# Mutating a minibinder against competence protein TfoX

The target was competence protein TfoX from Thalassobaculum, possibly a single domain of it.

Target sequence: MARAPKTPPIPPDARAVLGRFETRGPVRSRPMFGGHGVWCDDRFVAIVFRGVLYLKVDGETRPLFEAAGCSPFRMSADRPSRLAFYTLPAGVNAGSDDLEPWLDRALDAAST

Starting binder sequence: HETPEERERKVARAARIIADAILSGDEELSLRLMHRIMSRLDPDDAYDVMERTIIRLMEAAAQ

The predicted pose of the binder on its target:
Amino acid sequence: MARAPKTPPIPPDARAVLGRFETRGPVRSRPMFGGHGVWCDDRFVAIVFRGVLYLKVDGETRPLFEAAGCSPFRMSADRPSRLAFYTLPAGVNAGSDDLEPWLDRALDAAST
Amino acid sequence: HETPEERERKVARAARIIADAILSGDEELSLRLMHRIMSRLDPDDAYDVMERTIIRLMEAAAQ
Repeated sequence: MARAPKTPPIPPDARAVLGRFETRGPVRSRPMFGGHGVWCDDRFVAIVFRGVLYLKVDGETRPLFEAAGCSPFRMSADRPSRLAFYTLPAGVNAGSDDLEPWLDRALDAAST
Repeated sequence: HETPEERERKVARAARIIADAILSGDEELSLRLMHRIMSRLDPDDAYDVMERTIIRLMEAAAQ
């Protein structure tokens, strides 16, 4: 029986951002569909897919991500996204002073 | 000759199996199941299974 293809590792910049979740609770990741799902404190807060980190949103936080110019997660270029995950704003990364509110929004979205 | 109802059951079952495996924490099992199930689906079905799996993961974490 053929073994499943290996999942590419989480890129260092995404791993650094995900490490900042550790202050909120235990972080774990699981491979899925060629990428990773990420949980913090047992909440599903993020996806890493094709080297890009996407954070969970809900109806209240989605407008904030859209206003900041974030892009929705899409599994296919040909289909609209129905999944509630968005990129971080451009220029926001593990070294950014304003990263923490985005992580908190993802945790709040994952609770609902 | 697959009916819409048969397709729906196929997609829902596949998504449940994969999501449960992911949530179990057994990485080898989940990767094997994802590969086996997804390799047998046409692209539209595969997309729907992936999307439903992720929705199930979101719903499980919210509980």

All structures and outcomes were predicted rather than measured, and real binding may differ.

## Round 1: Alanine in place of Ser30

Ser30, in the binder's second helix, made no lasting contact with the target. When alanine was put there, predicted binding stayed flat. Alanine made no lasting contact either, which probably explained the result. The starting design remained the baseline, the best design so far.

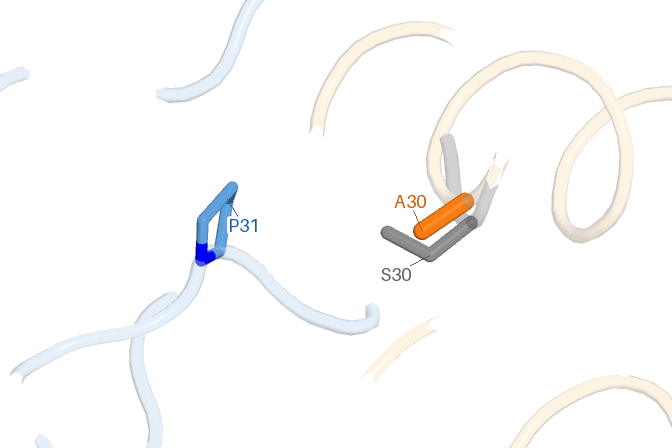
Alanine (orange) in place of Ser30 (gray), with the target's Pro31 (blue). Throughout, dashed lines are the polar contacts of just the one model drawn; the description keeps to bonds found in a majority of the models.

## Round 2: Leucine in place of Glu51

Glu51, in the third helix, lay against the target's Arg82 and Leu83 and formed a salt bridge with that arginine. Leucine here was predicted to reduce affinity sharply compared with the baseline, and was discarded. The variant could not be placed reliably on the target. Losing a charged, hydrogen-bonding partner for Arg82 was a plausible cause.

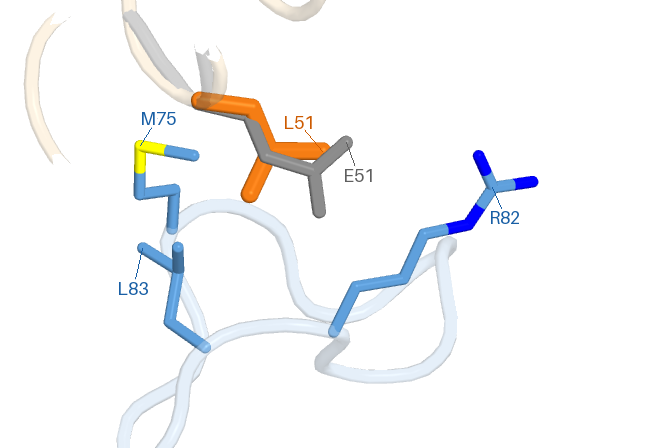
Leucine in place of Glu51, laid onto the earlier design's pose, with the target's Met75, Arg82 and Leu83.

## Round 3: Aspartate in place of Glu27

Glu27, in the second helix, rested on the target's Pro31. The change to aspartate helped predicted binding and became the baseline. Asp27 kept the proline contact and added a salt bridge to the target's Arg30. Aspartate carries the same charge on a side chain one carbon shorter, so the gain probably came from better placement of that charge.

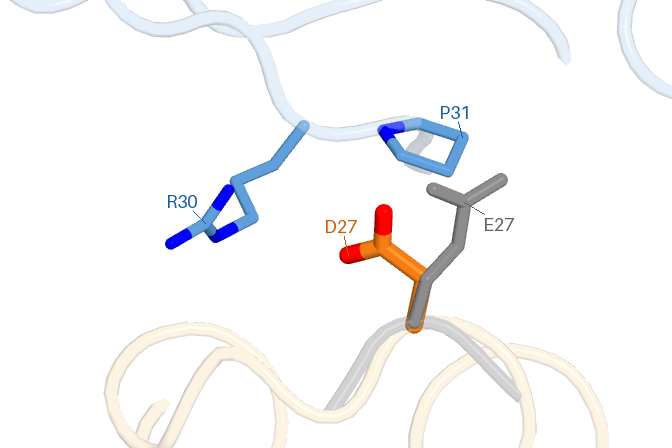
Aspartate in place of Glu27, with the target's Arg30 and Pro31.

## Round 4: Leucine in place of Ile22 and glutamine in place of Glu51

Ile22, in the first helix, touched the target's Arg30 and Met32. The binder's Glu51 met the target's Arg82 and Leu83, hydrogen-bonding to the arginine's backbone. It was leucine at 22 with glutamine at 51 that was evaluated, and the result was a much looser binder in the prediction. Neither was kept.

Leu22 still touched Met32 and Gln51 retained the hydrogen bond, so the contacts explained little. Removing negative charge near Arg82 would fit round 2 as well, but the two mutations were not separated.

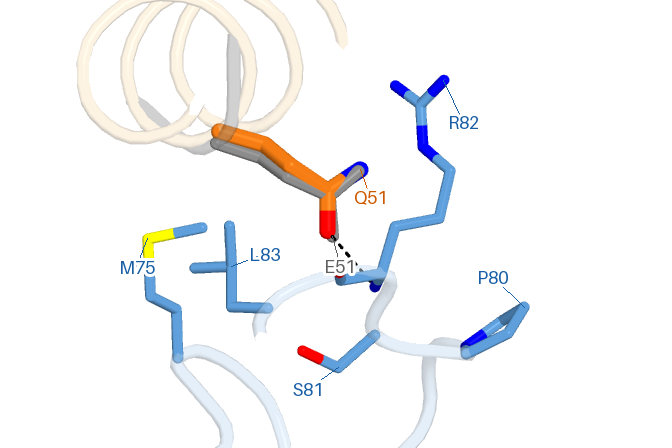
Glutamine in place of Glu51, with the target's Met75, Arg82 and Leu83.

## Round 5: Glutamate in place of Met58

Met58, in the third helix, sat against the target's Phe44, Lys56 and Phe85. Judged against the baseline, the glutamate variant's computed hold was neither firmer nor looser, and it was not adopted. Glu58 kept those neighbors and formed a salt bridge with Lys56. The cost of partly shielding a charge from water may have offset the new attraction.

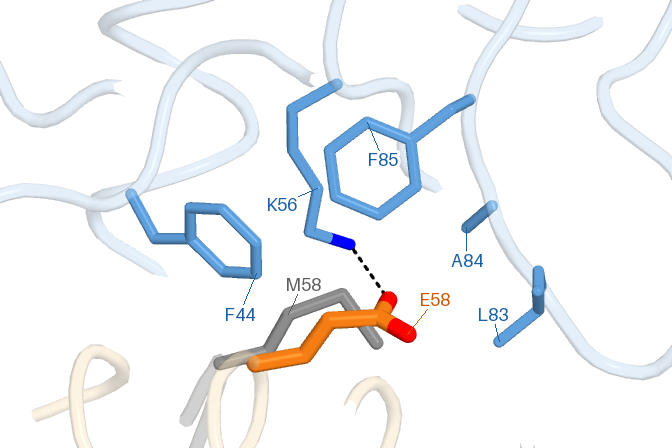
Glutamate in place of Met58, with the target's Phe44, Lys56 and Phe85.

## Round 6: Tyrosine in place of Leu57

Leu57, in the third helix, nestled among the target's Met32, Trp39 and Phe44. When tyrosine was introduced, expected binding fell steeply, so leucine stayed. No dependable arrangement of the complex emerged. A large ring with a polar tip may have fitted this hydrophobic patch poorly.

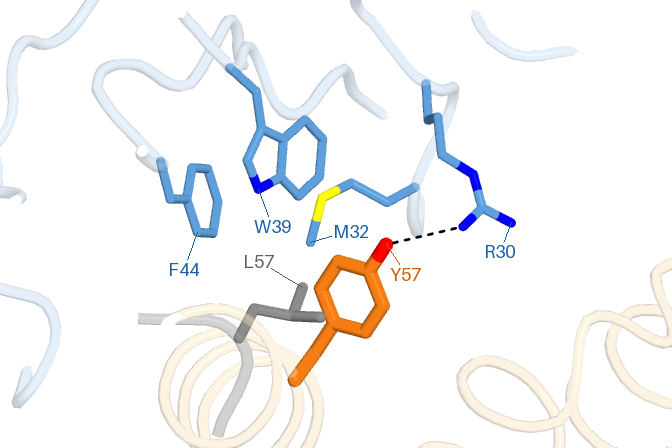
Tyrosine in place of Leu57, with the target's Met32, Trp39 and Phe44.

## Round 7: Glutamine in place of Met34 and arginine in place of Ala62

Met34, in the second helix, contacted the target's Met32 and Phe33. Ala62, near the binder's end, only grazed the target's Arg43, Ala110 and Thr112. Glutamine at 34 with arginine at 62 was predicted to enhance affinity over the baseline, and both were carried forward.

Gln34 stayed against Met32 and hydrogen-bonded to the backbone of Phe33. Arg62 lay against the target's Arg43, despite their like charges, and hydrogen-bonded to the backbone of the target's Ser111, while its own backbone bonded to that of the target's Asp42. The added hydrogen bonds may have helped, though neither mutation could be credited alone.

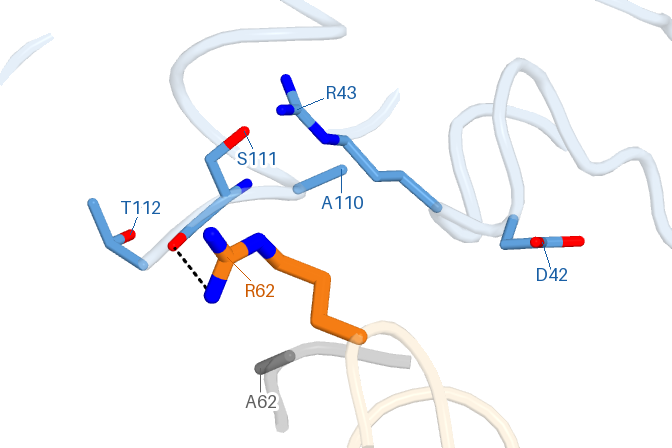
Arginine in place of Ala62, with the target's Asp42, Arg43 and Ser111.

## Round 8: Phenylalanine in place of His35

His35, in the second helix, touched the target's Ala4. The change to phenylalanine was neutral for predicted binding and was set aside. The new ring met the target's Pro5 instead, apparently trading one peripheral contact for another.

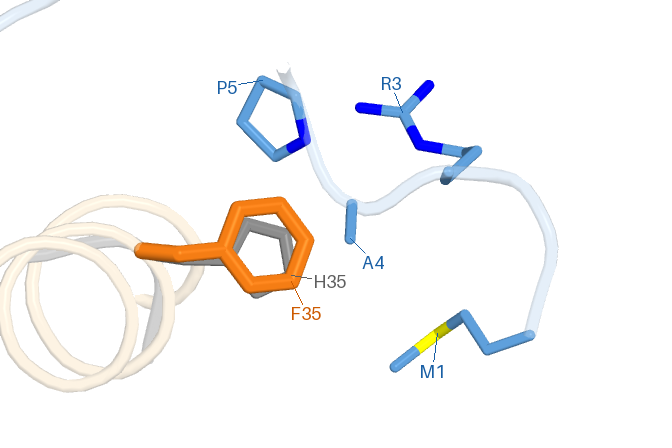
Phenylalanine in place of His35, with the target's Ala4 and Pro5.

## Round 9: Tryptophan in place of both Ile22 and Ser39

The binder's Ile22 leaned on the target's Arg30 and Met32, whereas Ser39, in the second helix, had no consistent partner. It was a pair of tryptophans that was tested here, and the variant was modelled as a far looser binder than the baseline. Both were dropped.

Trp22 additionally reached the target's Trp39, while the binder's new Trp39 found no steady contact. The binder's Asp27 and Leu31 lost the target's Pro31, and its Gln34 lost Met32. Bulk at 22 may have displaced the second helix, although the other mutation could have contributed.

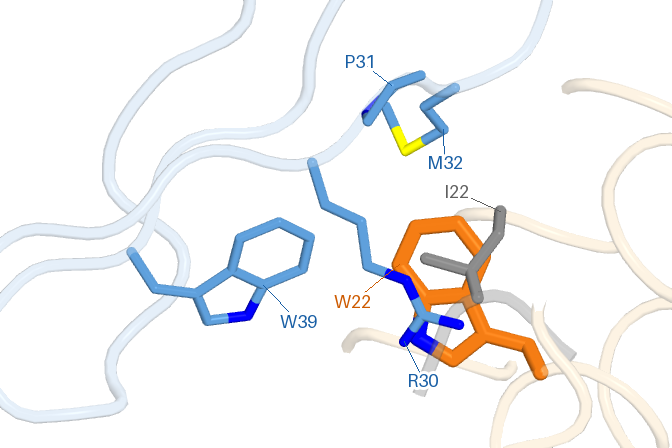
Tryptophan in place of Ile22, with the target's Arg30, Pro31, Met32 and Trp39.

## Round 10: Tyrosine in place of Asp27 and glutamate in place of Asp44

In this baseline, the binder's Asp27 touched the target's Pro31, and Asp44, in the third helix, formed a salt bridge with the target's Arg79. Against the baseline, the predicted hold with tyrosine at 27 and glutamate at 44 was looser, so both aspartates stayed.

Glu44 preserved the bridge, and Tyr27 lay against the target's Arg30 and Pro31. Losing the negative charge near Arg30 was a possible cause, but it was not tested separately.

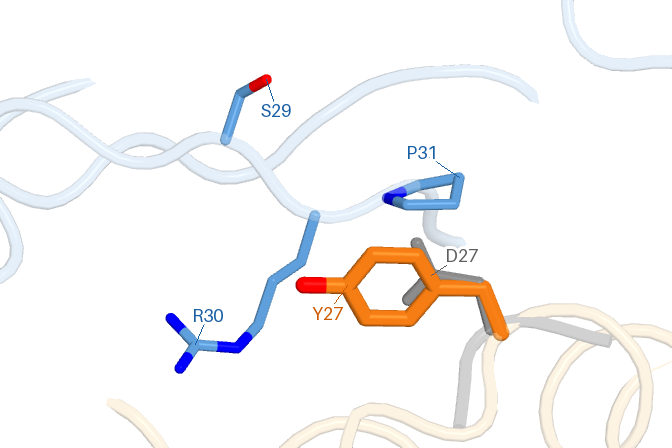
Tyrosine in place of Asp27, with the target's Arg30 and Pro31.

## Round 11: Alanine in place of Ile18 and aspartate in place of Gln34

Ile18, in the first helix, pressed on the target's Phe33. The binder's Gln34 bonded to that residue's backbone and touched the target's Met32. When alanine at 18 and aspartate at 34 were introduced, computed binding dropped greatly, and the pair was rejected.

Ala18 scarcely reached Phe33, while Asp34 kept the hydrogen bond and lay against both Met32 and Phe33. Lost hydrophobic packing, a charge among nonpolar side chains, or both could have been responsible.

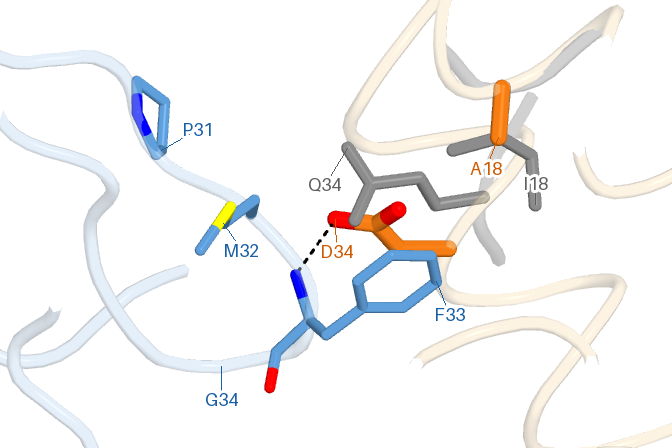
Aspartate in place of Gln34 and alanine in place of Ile18, with the target's Met32 and Phe33.

## Round 12: Threonine in place of His35

The binder's His35 still touched the target's Ala4. Threonine here was predicted to preserve affinity relative to the baseline, which was retained. Thr35 made no persistent contact, suggesting that this position contributed little.

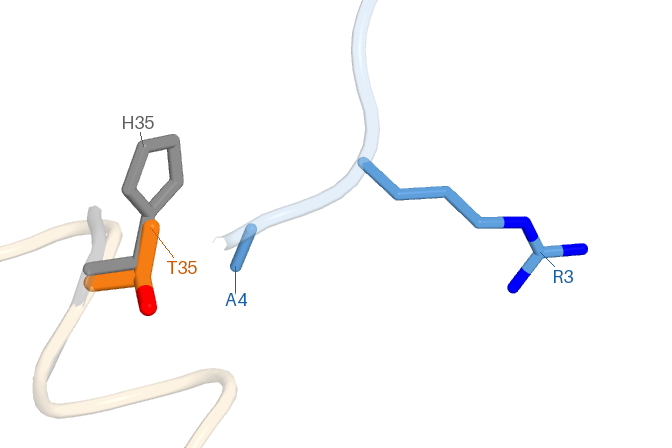
Threonine in place of His35, with the target's Arg3 and Ala4.

## Round 13: Glutamate in place of Met58

Met58 still met the target's Phe44, Lys56 and Phe85, now in a binder carrying Gln34 and Arg62. The change to glutamate helped predicted binding and entered the baseline.

As in round 5, Glu58 kept those contacts and formed a salt bridge with Lys56, so the bridge alone did not explain the gain. This time the binder's Arg62, one helical turn away, moved near Lys56 and hydrogen-bonded to the backbone of the target's Ala109. The glutamate may have eased the approach of those positive charges.

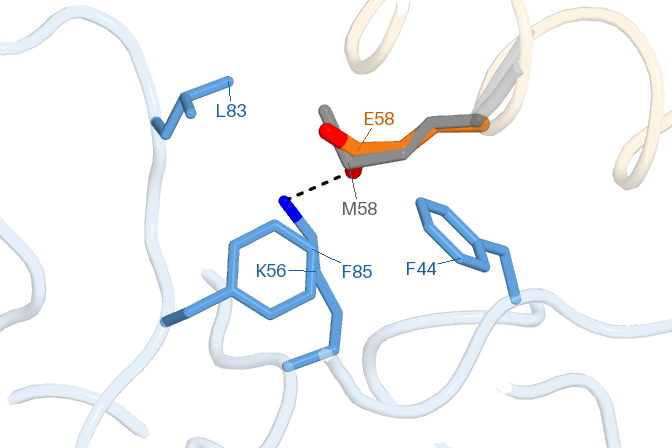
Glutamate in place of Met58, with the target's Phe44, Lys56, Leu83 and Phe85.

## Round 14: Methionine in place of Leu23

Leu23, in the first helix, only brushed the target's Trp39. It was methionine that was evaluated, and the variant was expected to bind as tightly as the baseline, which stood. Met23 had no stable contact, consistent with a position at the interface's edge.

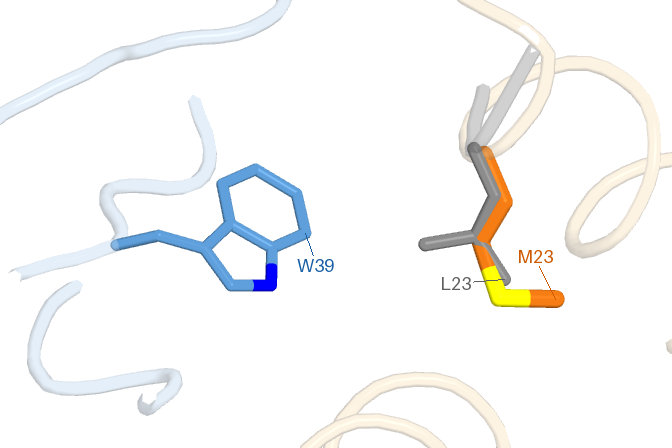
Methionine in place of Leu23, with the target's Trp39.

## Round 15: Phenylalanine in place of Leu57

The binder's Leu57 now rested on the target's Met32 and Trp39. Judged against the baseline, the phenylalanine variant's modelled hold was looser, and leucine was kept.

The ring also reached the target's Phe44, but the binder's Glu58 lost that contact and its Ala61 no longer lay against the target's Arg43. Together with round 6, this suggested that an aromatic ring crowded the site even without a hydroxyl group.

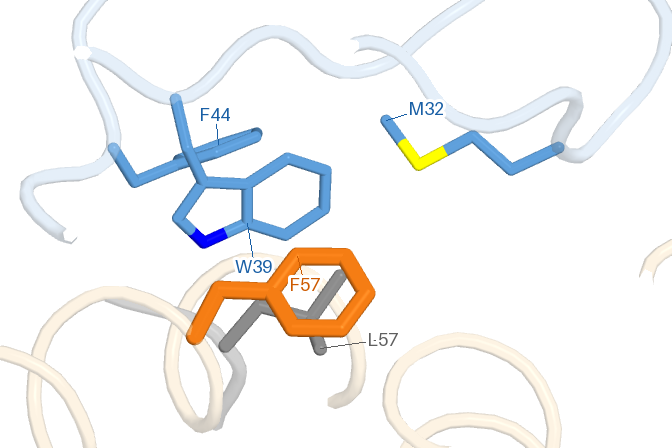
Phenylalanine in place of Leu57, with the target's Met32, Trp39 and Phe44.

## Round 16: Alanine in place of Asp44

The binder's Asp44 formed a salt bridge with the target's Arg79. When alanine replaced it, predicted binding stayed level, and the baseline was unchanged. Ala44 hardly reached the arginine. The bridge may have been dispensable because the binder's Asp48 also paired with Arg79.

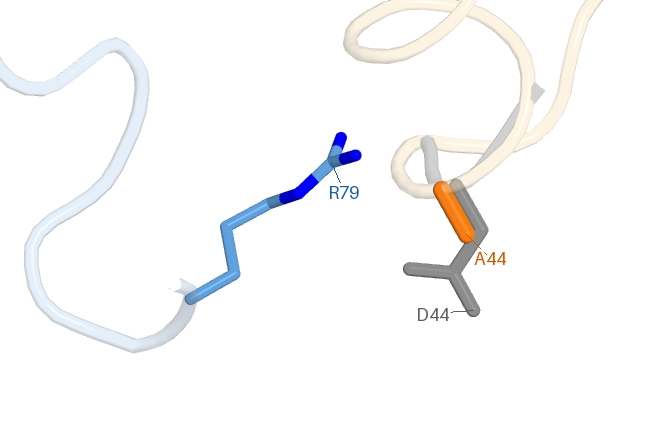
Alanine in place of Asp44, with the target's Arg79.

## Round 17: Leucine in place of Met50

Met50, in the third helix, contacted the target's Phe33 and Met75. Compared with the baseline, leucine was predicted to maintain affinity, and it was not adopted. Leu50 kept both contacts and added the target's Phe49, so either hydrophobic side chain seemed adequate.

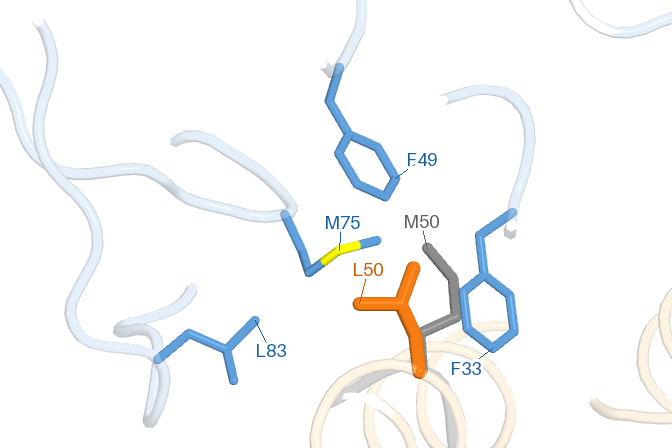
Leucine in place of Met50, with the target's Phe33, Phe49 and Met75.

## Round 18: Phenylalanine in place of Tyr47

Tyr47, in the third helix, lay along the target's Met75, Ser76 and Arg79. The change to phenylalanine was neutral for computed binding, and tyrosine stayed. Phe47 kept the same neighbors, suggesting that the hydroxyl added little.

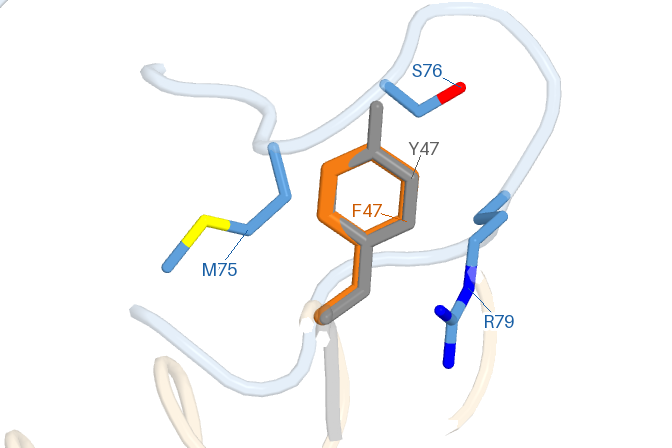
Phenylalanine in place of Tyr47, with the target's Met75, Ser76 and Arg79.

## The design with Asp27, Gln34, Glu58 and Arg62

The best design carried aspartate in place of Glu27, glutamine in place of Met34, glutamate in place of Met58 and arginine in place of Ala62. It was predicted to bind far better than the starting design, with a confidently modelled interface.

Final binder sequence: HETPEERERKVARAARIIADAILSGDDELSLRLQHRIMSRLDPDDAYDVMERTIIRLEEAARQ

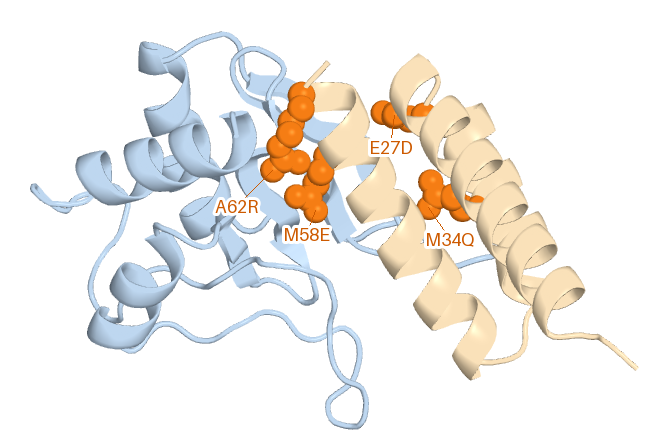
The final complex, with the target pale blue, the binder pale orange and the side chains that differ from the start as orange spheres.

The predictions favored a hydrophobic center of moderately sized side chains. The binder's Ile18, Met38 and Met50 gathered around the target's Phe33, with leucine serving equally at 50. Its Ile22 and Leu57 covered the target's Met32, and its Ile54 met the target's Phe44, Leu83 and Phe85.

Around this center, they favored acidic binder residues near the target's basic ones: Asp27 by Arg30, Glu51 by Arg82 and Glu58 by Lys56. Gln34 and Arg62, which hydrogen-bonded to the target's backbone, were favored as a pair, and Glu58 helped only once they were present. Either tyrosine or phenylalanine suited binder position 47, and positions 23, 30, 35 and 44 tolerated the mutations tried.

The clearest things to avoid, according to the predictions, were aromatic rings at 57 and leucine at 51. Paired mutations cast less certain doubt on glutamine at 51, tryptophan at 22, tyrosine at 27, alanine at 18 and aspartate at 34.